The target is a DUF5615 domain-containing protein from Bacteria, and the binder is a nanobody whose residues are numbered straight along the chain shown.

Target sequence: MRIILDNCTPAPLRRHLVGHEVTLAAQRGWAALSNGDLIKVAESEFDLLITCDRNLRYQQNLTGRTIAILELGVQQWPDLKPLAPMVAQAVDTISPGQYLIILERE

Starting design, the first incumbent: QVQLVESGGGSVQAGGSLRLSCAASGKTDLIYEVGWFRQAPGKEREGVAALRWDSGRTYYADSVKGRFTVSLDNAKNTVYLQMNSLKPEDTALYYCAAIALIRPYTGDENDMDYWGQGTQVTVSA

Co-folded model of the target and the binder:
């Protein structure tokens, strides 16, 4: 899949997404875009957005869009690193238009 | 991906004790929380107790606090509900249910992802 990581998503995650084409939002000059603007520019070129922004689900009408979304419950690499195999599995199984959430462990 | 099987239900006199078991199998590393629910005839299903899989933190409904205890045996992937000082009003079909670490956003964040079949608890006066 063609995957875009938003600016809050830790870049080291990309090493765990083997077999996918991973782009950072900063590489496109999109690091400062709002969620709505990021989705608009990404939806024609990318299959999946990975984000840490928990407000995306409340702020955007995603009905009818084909870009998939994976929302991460953690933002810091040390907290995300143990979940990286689970993230990779979710990426491999996520369907067009699907919105999945990975919760923060306690 | 996760299967839940309850056991330990039965009949007991008021003041008695029972221990329910909820055996989890499949991809149990996906489990975030296990909860116990009950439904009496003619009533809405209600939450009874819950346990966070990783931290062991527990939650109880006011109606059972101090009488019921939820616990986890990690080696057996089994959650227990110890029910003490049982009352006739505890009579219900008891279910375990789980929330997964990875879950679809559906707009209803209160739904459990997996449910057991239920086990009957009957408390006679």
């Amino acid at each position: 899949m063609r995957i875009i990581l938003d600016n809050c998503t830790p870049a080291p995650l990309r090493r765990h997404l083997v077999g996918h084409e991973v782009t950072l939002a900063a590489q496109r000059g999109w690091a400062a875009l709002s969620n709505g603007d990021l989705i608009k520019v990404a939806e024609s070129e990318f299959d999946l957005l990975i984000t840490c922004d928990r407000n995306l689900r409340y702020q955007q009408n995603l009905t009818g869009r084909t870009i998939a979304i994976l929302e991460l419950g953690v933002q810091q690499w040390p907290d995300l690193k143990p979940l990286a195999p689970m993230v990779a599995q979710a990426v491999d199984t996520i369907s067009p238009g699907q919105y999945l959430i990975i919760l923060e462990r306690e | 991906q996760v299967q839940l099987v309850e056991s330990g239900g039965g009949s007991v006199q008021a003041g008695g004790s029972l221990r329910l078991s909820c055996a989890a199998s499949g991809k149990t590393d996906l489990i975030y929380e296990v909860g116990w629910f009950r439904q009496a005839p003619g009533k809405e299903r209600e939450g009874v107790a819950a346990l966070r899989w990783d931290s062991g933190r527990t939650y109880y409904a006011d109606s059972v606090k101090g009488r019921f205890t939820v616990s986890l045996d990690n080696a057996k992937n089994t959650v227990y509900l110890q029910m003490n000082s049982l009352k006739p009003e505890d009579t219900a079909l008891y279910y375990c249910a789980a929330i997964a670490l990875i879950r679809p956003y559906t707009g209803d964040e209160n739904d459990m992802d997996y449910w057991g079949q239920g086990t009957q608890v009957t408390v006679s006066a």

Every structure and every binding outcome below was computed, not measured, and would need experiments to confirm it.

## Step 1: Y32R and P104W

This step made two edits to the binder, Y32R in CDR1 and P104W in CDR3. The predicted binding outcome for the pair, with the incumbent as the point of comparison, was a large loss. The starting design stayed the incumbent.

Before the edits, the binder's Y32 packed against the target's L103, and its P104 packed against the target's L100. With R32 and W104 in place, the model could not settle on a trustworthy placement, so no new contacts can be read. One inference is that a charged arginine suited the greasy L103 less well than tyrosine's ring did. The step did not show how much each edit contributed.

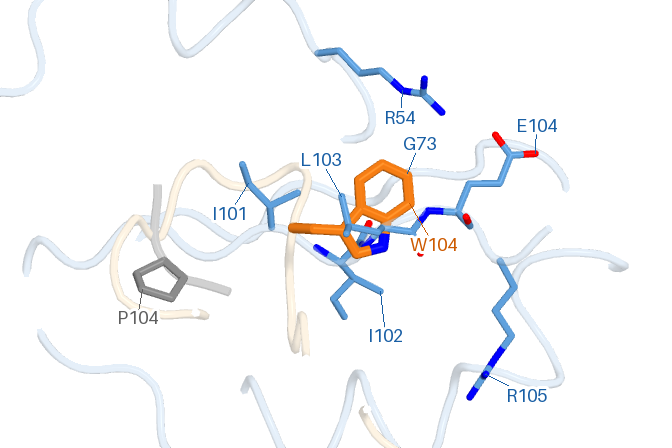
Close-up of P104W laid onto the earlier design's pose, with the old side chain in gray, the new one in orange, and the target's R54, G73, I101, I102, L103, E104 and R105 in blue. Here and below, any dashes link polar atoms that lie close in one sampled model; the text counts only contacts that most of the models share.

## Step 2: A100G

The edit A100G sat in CDR3 of the binder. It seemed to enhance the predicted affinity, by a plain margin, and G100 was carried forward into a new incumbent.

Position 100 made only a marginal contact with the target's L103, before and after. The changes came next door: the binder's L101 now packed against the target's L103, while the binder's I102 lost its packing on the target's I102. That is one contact gained and one lost, which does not fully explain the gain. Glycine is the smallest and most flexible residue, so it may have let the loop settle a little better.

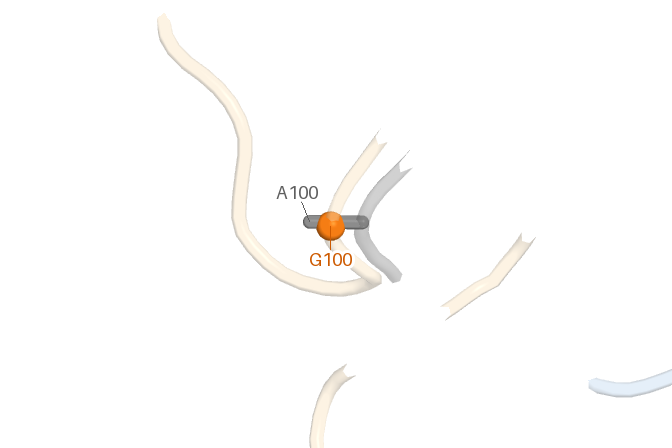
Close-up of A100G, where no target residue is close enough to be drawn.

## Step 3: R52I and Y59N

Two edits went in together, R52I in CDR2 and Y59N just after that loop's tip. Now, when it came to this pair, predicted binding to the target got plainly better, and both edits were carried forward.

The old R52 packed against the target's E106 and formed a salt bridge with it. I52 kept the packing but gave up the charge pairing. Y59 had only grazed E106, and N59 made no steady contact at all. Losing a salt bridge would not usually be expected to help. A possible reason is that the binder's R57 still paired with E106, which made a second arginine dispensable. The two edits were not separated, so neither can claim the gain.

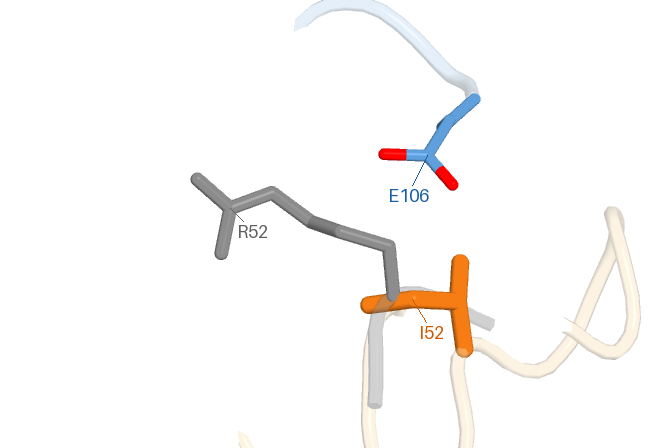
Close-up of R52I, with the target's E106 drawn.

## Step 4: I102G

This edit replaced I102, in the middle of CDR3, with glycine. For the I102G variant, the predicted strength of binding shrank by a large amount, and the incumbent was kept.

In the incumbent, the binder's I102 packed against four target residues: M86, A90, L100 and I102. Glycine has no side chain to offer such a greasy patch, and the model found no placement it could trust. The likely reason is the loss of that hydrophobic anchor.

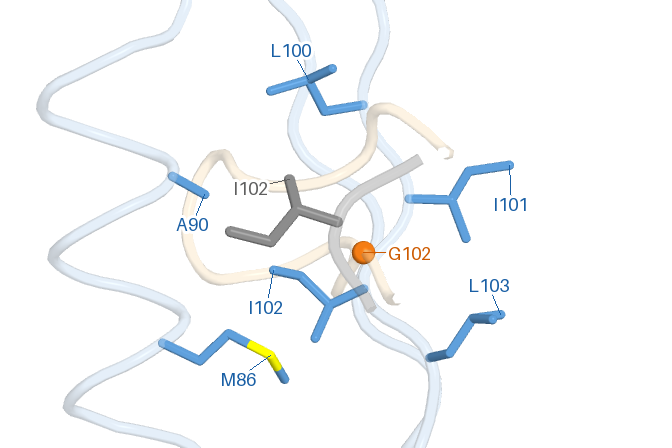
Close-up of I102G laid onto the earlier design's pose, with the target's M86, A90, L100, I101, I102 and L103 drawn.

## Step 5: I31L and L101Y

I31L in CDR1 and L101Y in CDR3 were tried together. The short version for the pair: likely much worse binding, by prediction. The incumbent did not change.

Position 31 had no steady target contact with either residue. Y101 kept everything L101 had: packing on the target's M86, L103 and R105, and backbone pairing with L103. The damage appeared elsewhere. The binder's D29 lost its backbone hydrogen bond to R105, D54 lost its salt bridge with R105, and S55 lost its backbone pairing with E106. Tyrosine is larger than leucine and may have crowded this neighborhood, though the paired edits leave that open.

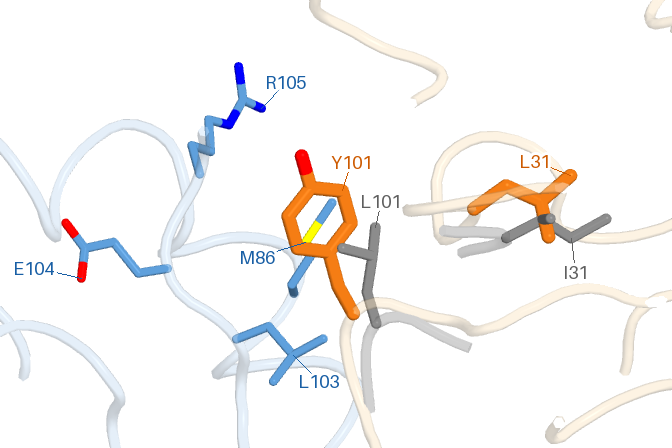
Close-up of L101Y and I31L, with the target's M86, L103, E104 and R105 drawn.

## Step 6: Y105S

Here the binder's Y105, late in CDR3, became serine. The predicted binding outcome for Y105S, measured against the incumbent, was a plain loss, and the edit was dropped.

Y105 had packed against the target's R57, Y99 and I101, with its backbone paired to that of Y99. S105 kept the backbone pairing and the packing on Y99 and I101, but no longer packed against R57. Serine is small and has no aromatic ring, so it probably covered less of this surface.

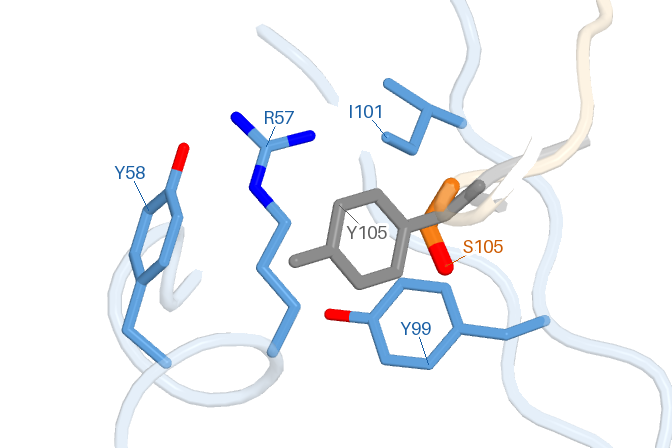
Close-up of Y105S, with the target's R57, Y58, Y99 and I101 drawn.

## Step 7: L101I and I102M

Two neighboring CDR3 residues were edited at once, L101I and I102M. Together they seemed to diminish the predicted affinity, plainly but not drastically, and the incumbent stood.

I101 kept all of L101's contacts. M102 did not match I102: it packed on the target's A90 and I102 but lost M86 and L100. Nearby, the binder's L30 lost its packing on M86, and R103 lost its packing on L103. Methionine is hydrophobic too, so greasiness alone may not have been enough; its longer, more flexible chain perhaps filled the patch less well. Neither edit was tested alone here.

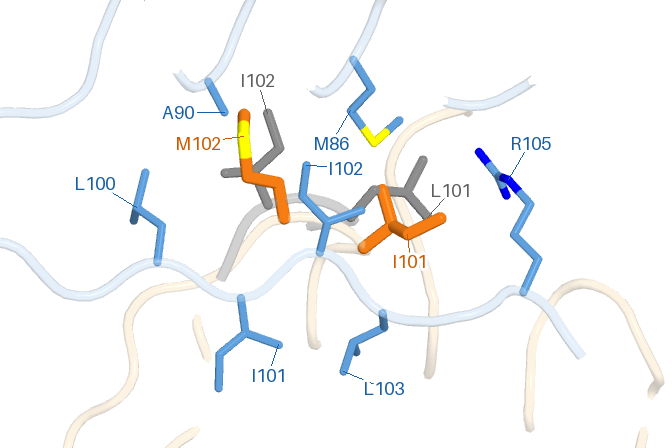
Close-up of L101I and I102M, with the target's M86, A90, L100, I101, I102, L103 and R105 drawn.

## Step 8: S55Q

This edit put glutamine in place of S55 in CDR2. Now, when it came to S55Q, predicted binding to the target got much worse, and serine stayed in the incumbent.

S55 paired backbone to backbone with the target's E106, made a further hydrogen bond to it, and packed against it. Q55 still packed there, and its side chain bonded to E106's backbone, but the backbone pairing was gone. Two gains did not make up for this: Y32 bonded to E106, and P104 packed on L100. Glutamine's extra length may have kept the two backbones from pairing.

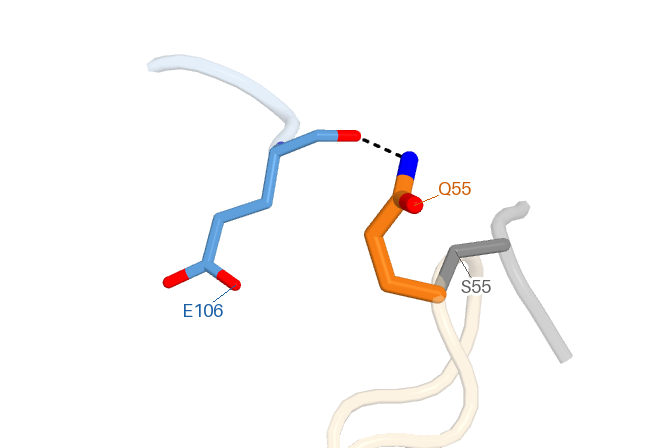
Close-up of S55Q, with the target's E106 drawn.

## Step 9: G100L

G100L placed a large side chain at the CDR3 position that step 2 had made glycine. For this variant, the predicted strength of binding shrank plainly, so G100 was retained.

L100 still made only a marginal contact with the target's L103, so its added bulk bought nothing direct. Meanwhile the binder's I102 lost its packing on the target's L100, and R103 lost its packing on L103. The inference is that a bulky residue here disturbed its neighbors.

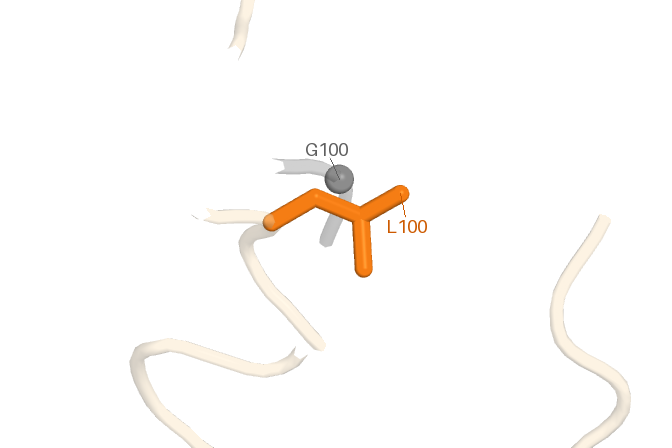
Close-up of G100L, where no target residue is close enough to be drawn.

## Step 10: I102Y

The binder's I102 was edited again, this time to tyrosine. The short version for I102Y: likely far worse binding, according to the prediction. The incumbent was unchanged.

The isoleucine's packing on the target's M86, A90, L100 and I102 was again at stake, and again the model gave no placement worth trusting. Tyrosine is bulkier than isoleucine and carries a polar hydroxyl, either of which may have suited this greasy patch poorly.

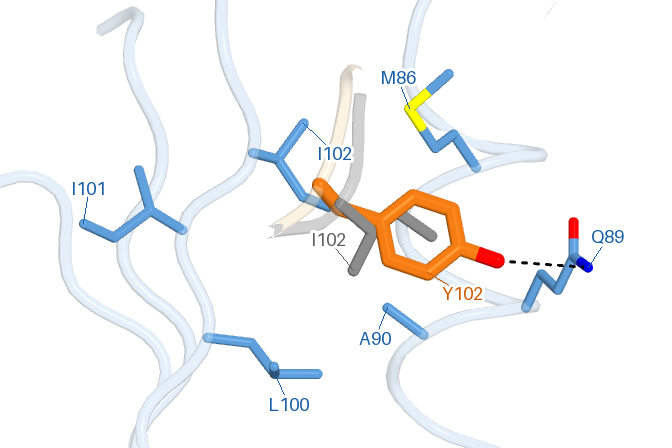
Close-up of I102Y, with the target's M86, Q89, A90, L100, I101 and I102 drawn.

## Step 11: P104F

P104F was a single edit in CDR3. The predicted binding outcome, with the incumbent as the point of comparison, was a wash, and the edit was not carried forward.

In the incumbent, P104 only brushed the target's Y99 and L100. F104 packed properly on L100, and the binder's I102 gained packing on Q89. The added contacts brought no predicted benefit, and they do not explain why. Large aromatic bulk was at least tolerated here, which argues against blaming size alone for the result of step 1.

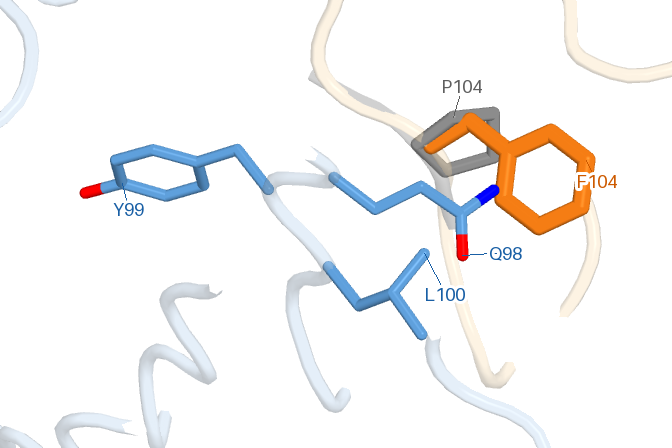
Close-up of P104F, with the target's Q98, Y99 and L100 drawn.

## Step 12: D54G and L101P

This step joined D54G in CDR2 with L101P in CDR3. The pair seemed to diminish the predicted affinity severely, and the incumbent remained.

D54 had held a salt bridge with the target's R105. L101 had packed on M86, L103 and R105 and paired its backbone with L103. No reliable placement emerged for the variant. Glycine cannot supply the negative charge, and proline restricts backbone hydrogen bonding, so both edits plausibly hurt, in unknown proportion.

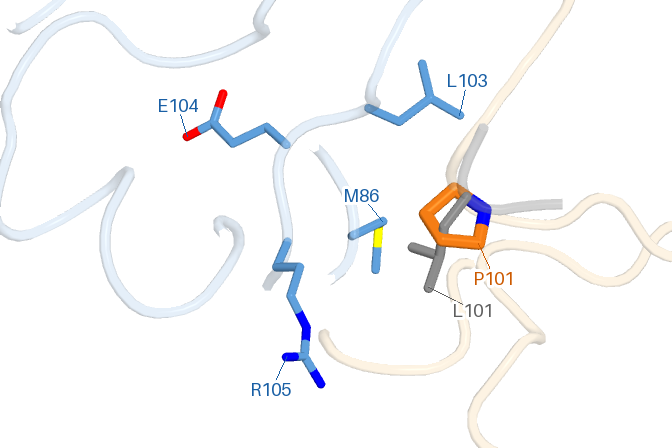
Close-up of L101P, with the target's M86, L103, E104 and R105 drawn.

## Step 13: I52R and L101D

I52R restored the starting design's arginine in CDR2, and L101D put an acid into CDR3. Now, when it came to the two together, predicted binding got much worse, and neither was kept.

I52 had packed on the target's E106, while L101 had its usual packing on M86, L103 and R105 and its backbone pairing with L103. The model lost confidence in any placement. A charged aspartate was probably a poor partner for the hydrophobic M86 and L103, but the step did not isolate it from I52R.

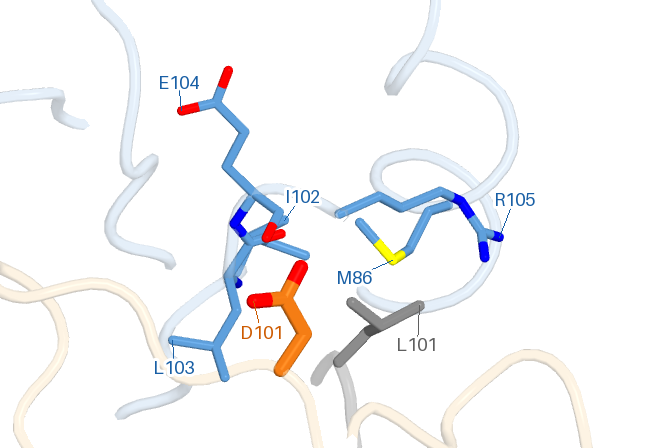
Close-up of L101D laid onto the earlier design's pose, with the target's M86, I102, L103, E104 and R105 drawn.

## Step 14: I99V and G100L

I99V and G100L were neighboring edits in CDR3. For this double variant, the predicted strength of binding shrank plainly, and the incumbent held.

Both positions only grazed the target's L103, before and after. The one listed loss was the binder's R103 packing on L103, which had also vanished in step 9. Since G100L alone was predicted to weaken binding, its bulk may account for much of this result; I99V's own share is unknown.

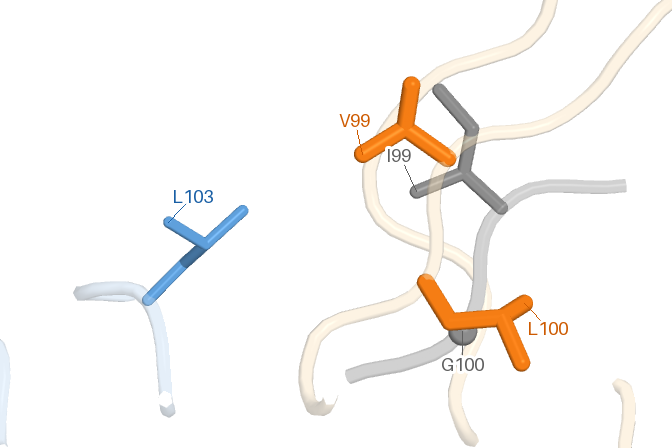
Close-up of I99V and G100L, with the target's L103 drawn.

## Step 15: R57Y

The binder's R57, in CDR2, was changed to tyrosine. The short version for R57Y: likely worse binding, a plain predicted drop. Arginine stayed.

R57 had formed a salt bridge with the target's E106, and Y57 made no steady contact. Some contacts were rearranged: Y32 now packed on and bonded to E106, and P104 packed on L100, but I52 lost its packing on E106 and S55 lost a hydrogen bond to it. A neutral tyrosine could not replace the charge pairing, which is the likeliest reason.

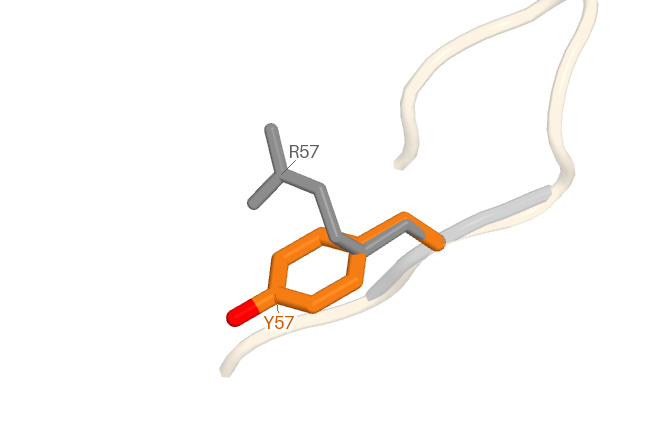
Close-up of R57Y with the old binder laid onto the new pose, where no target residue is close enough to be drawn.

## Step 16: I99V and L101S

I99V returned, now joined by L101S, both in CDR3. The predicted outcome against the incumbent was a large loss, and both edits were set aside.

Position 99 again only grazed L103. S101 kept its backbone pairing with L103 and its packing on M86, but lost the packing on L103 and R105. The binder's L30 also let go of M86. Serine is small and polar, so it probably made a weak substitute for leucine here, although I99V came along with it.

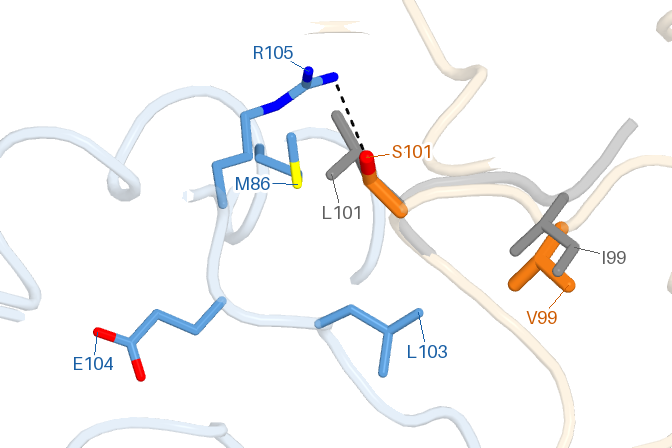
Close-up of L101S and I99V, with the target's M86, L103, E104 and R105 drawn.

## Step 17: R57A and Y105R

R57A in CDR2 was combined with Y105R in CDR3. The two seemed to diminish the predicted affinity by a large margin, and the incumbent survived.

A57 lost the salt bridge with the target's E106. R105 kept Y105's packing and backbone pairing and added a salt bridge with the target's E71, but it also sat near the target's R57, a like charge. Y32 and P104 gained contacts, while L30 lost M86 and S55 lost its side contacts with E106. The likely cost was electrostatic, from a lost pairing, a new repulsion, or both.

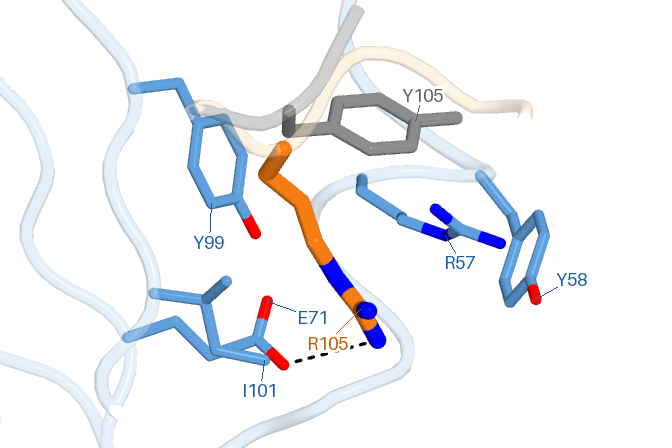
Close-up of Y105R, with the target's R57, Y58, E71, Y99 and I101 drawn.

## Step 18: G100Q

G100Q tested a long polar side chain at the CDR3 glycine. Now, when it came to this edit, predicted binding to the target got plainly worse, and G100 was kept.

Q100 only grazed L103, as glycine had. P104 gained packing on the target's L100, but the binder's I102 lost its own packing on that residue. As with leucine, the added size probably disturbed the loop without earning a contact of its own.

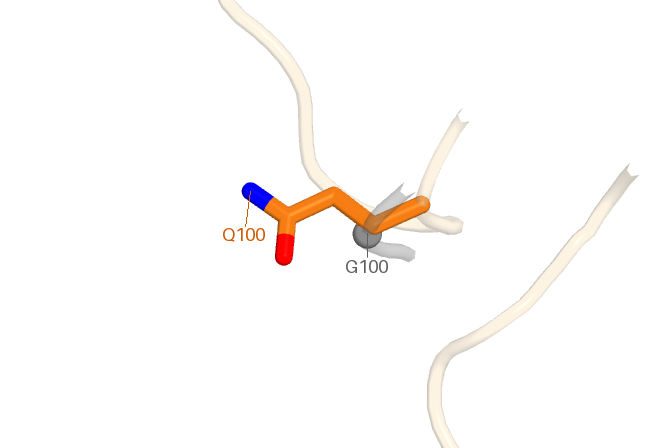
Close-up of G100Q, where no target residue is close enough to be drawn.

## Step 19: R57E

R57E reversed the charge at this CDR2 position. For the variant, the predicted strength of binding shrank greatly, and the edit was rejected.

The salt bridge with the target's E106 disappeared, and E57 found no steady partner. P104's new packing on L100 did not compensate. An acid facing an acidic region was probably unfavorable, beyond the simple loss of the pairing.

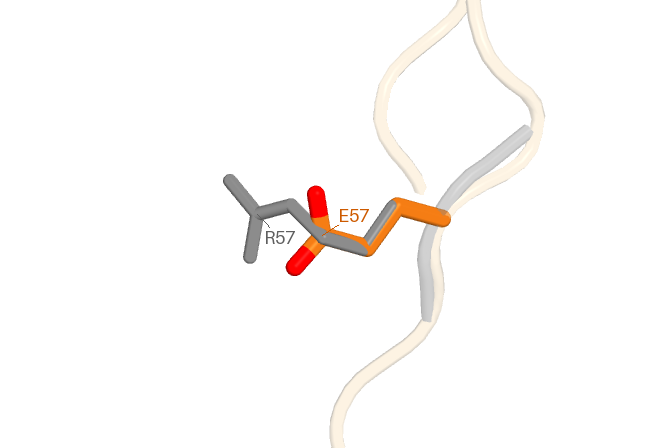
Close-up of R57E with the old binder laid onto the new pose, where no target residue is close enough to be drawn.

## The design after the last step

The overall best was the incumbent from step 3, carrying A100G, R52I and Y59N. It was predicted to bind far better than the starting design, with moderate confidence in its modelled interface.

Final design: QVQLVESGGGSVQAGGSLRLSCAASGKTDLIYEVGWFRQAPGKEREGVAALIWDSGRTNYADSVKGRFTVSLDNAKNTVYLQMNSLKPEDTALYYCAAIGLIRPYTGDENDMDYWGQGTQVTVSA

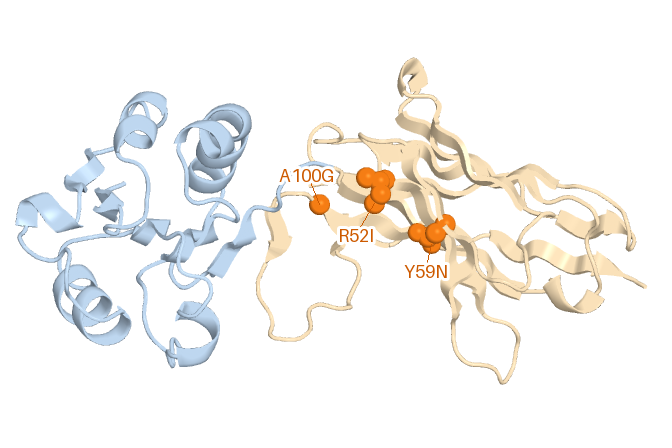
The whole final complex, with the target in pale blue, the binder in pale orange, and the side chains that differ from the start as orange spheres.

## What this target wants from a binder

The predictions favored a hydrophobic CDR3 center. At binder position 102, isoleucine served best against the target's M86, A90, L100 and I102; glycine and tyrosine were each predicted to be much worse alone, and methionine did worse alongside L101I. At 101, leucine was never bettered, but every replacement came with a second edit, so that lesson is softer. At 100, the predictions favored glycine over alanine, leucine and glutamine.

Position 105 favored tyrosine over serine, and arginine fared badly there in a paired step. Position 104 looked forgiving: phenylalanine matched proline, while tryptophan was tried only beside Y32R.

In CDR2, the predictions favored a positive charge at 57 to pair with the target's E106, since tyrosine and glutamate both lost ground alone. They also favored a compact serine at 55, beside E106. Isoleucine at 52 came with a gain, but only together with Y59N. D54's salt bridge with the target's R105 seems worth keeping, though it was never tested on its own.

The things to avoid, on these predictions, are bulk at 100, a lost or reversed charge at 57, and gaps or polar groups where the binder's I102 meets the greasy patch. New contacts alone were no guarantee of a better prediction.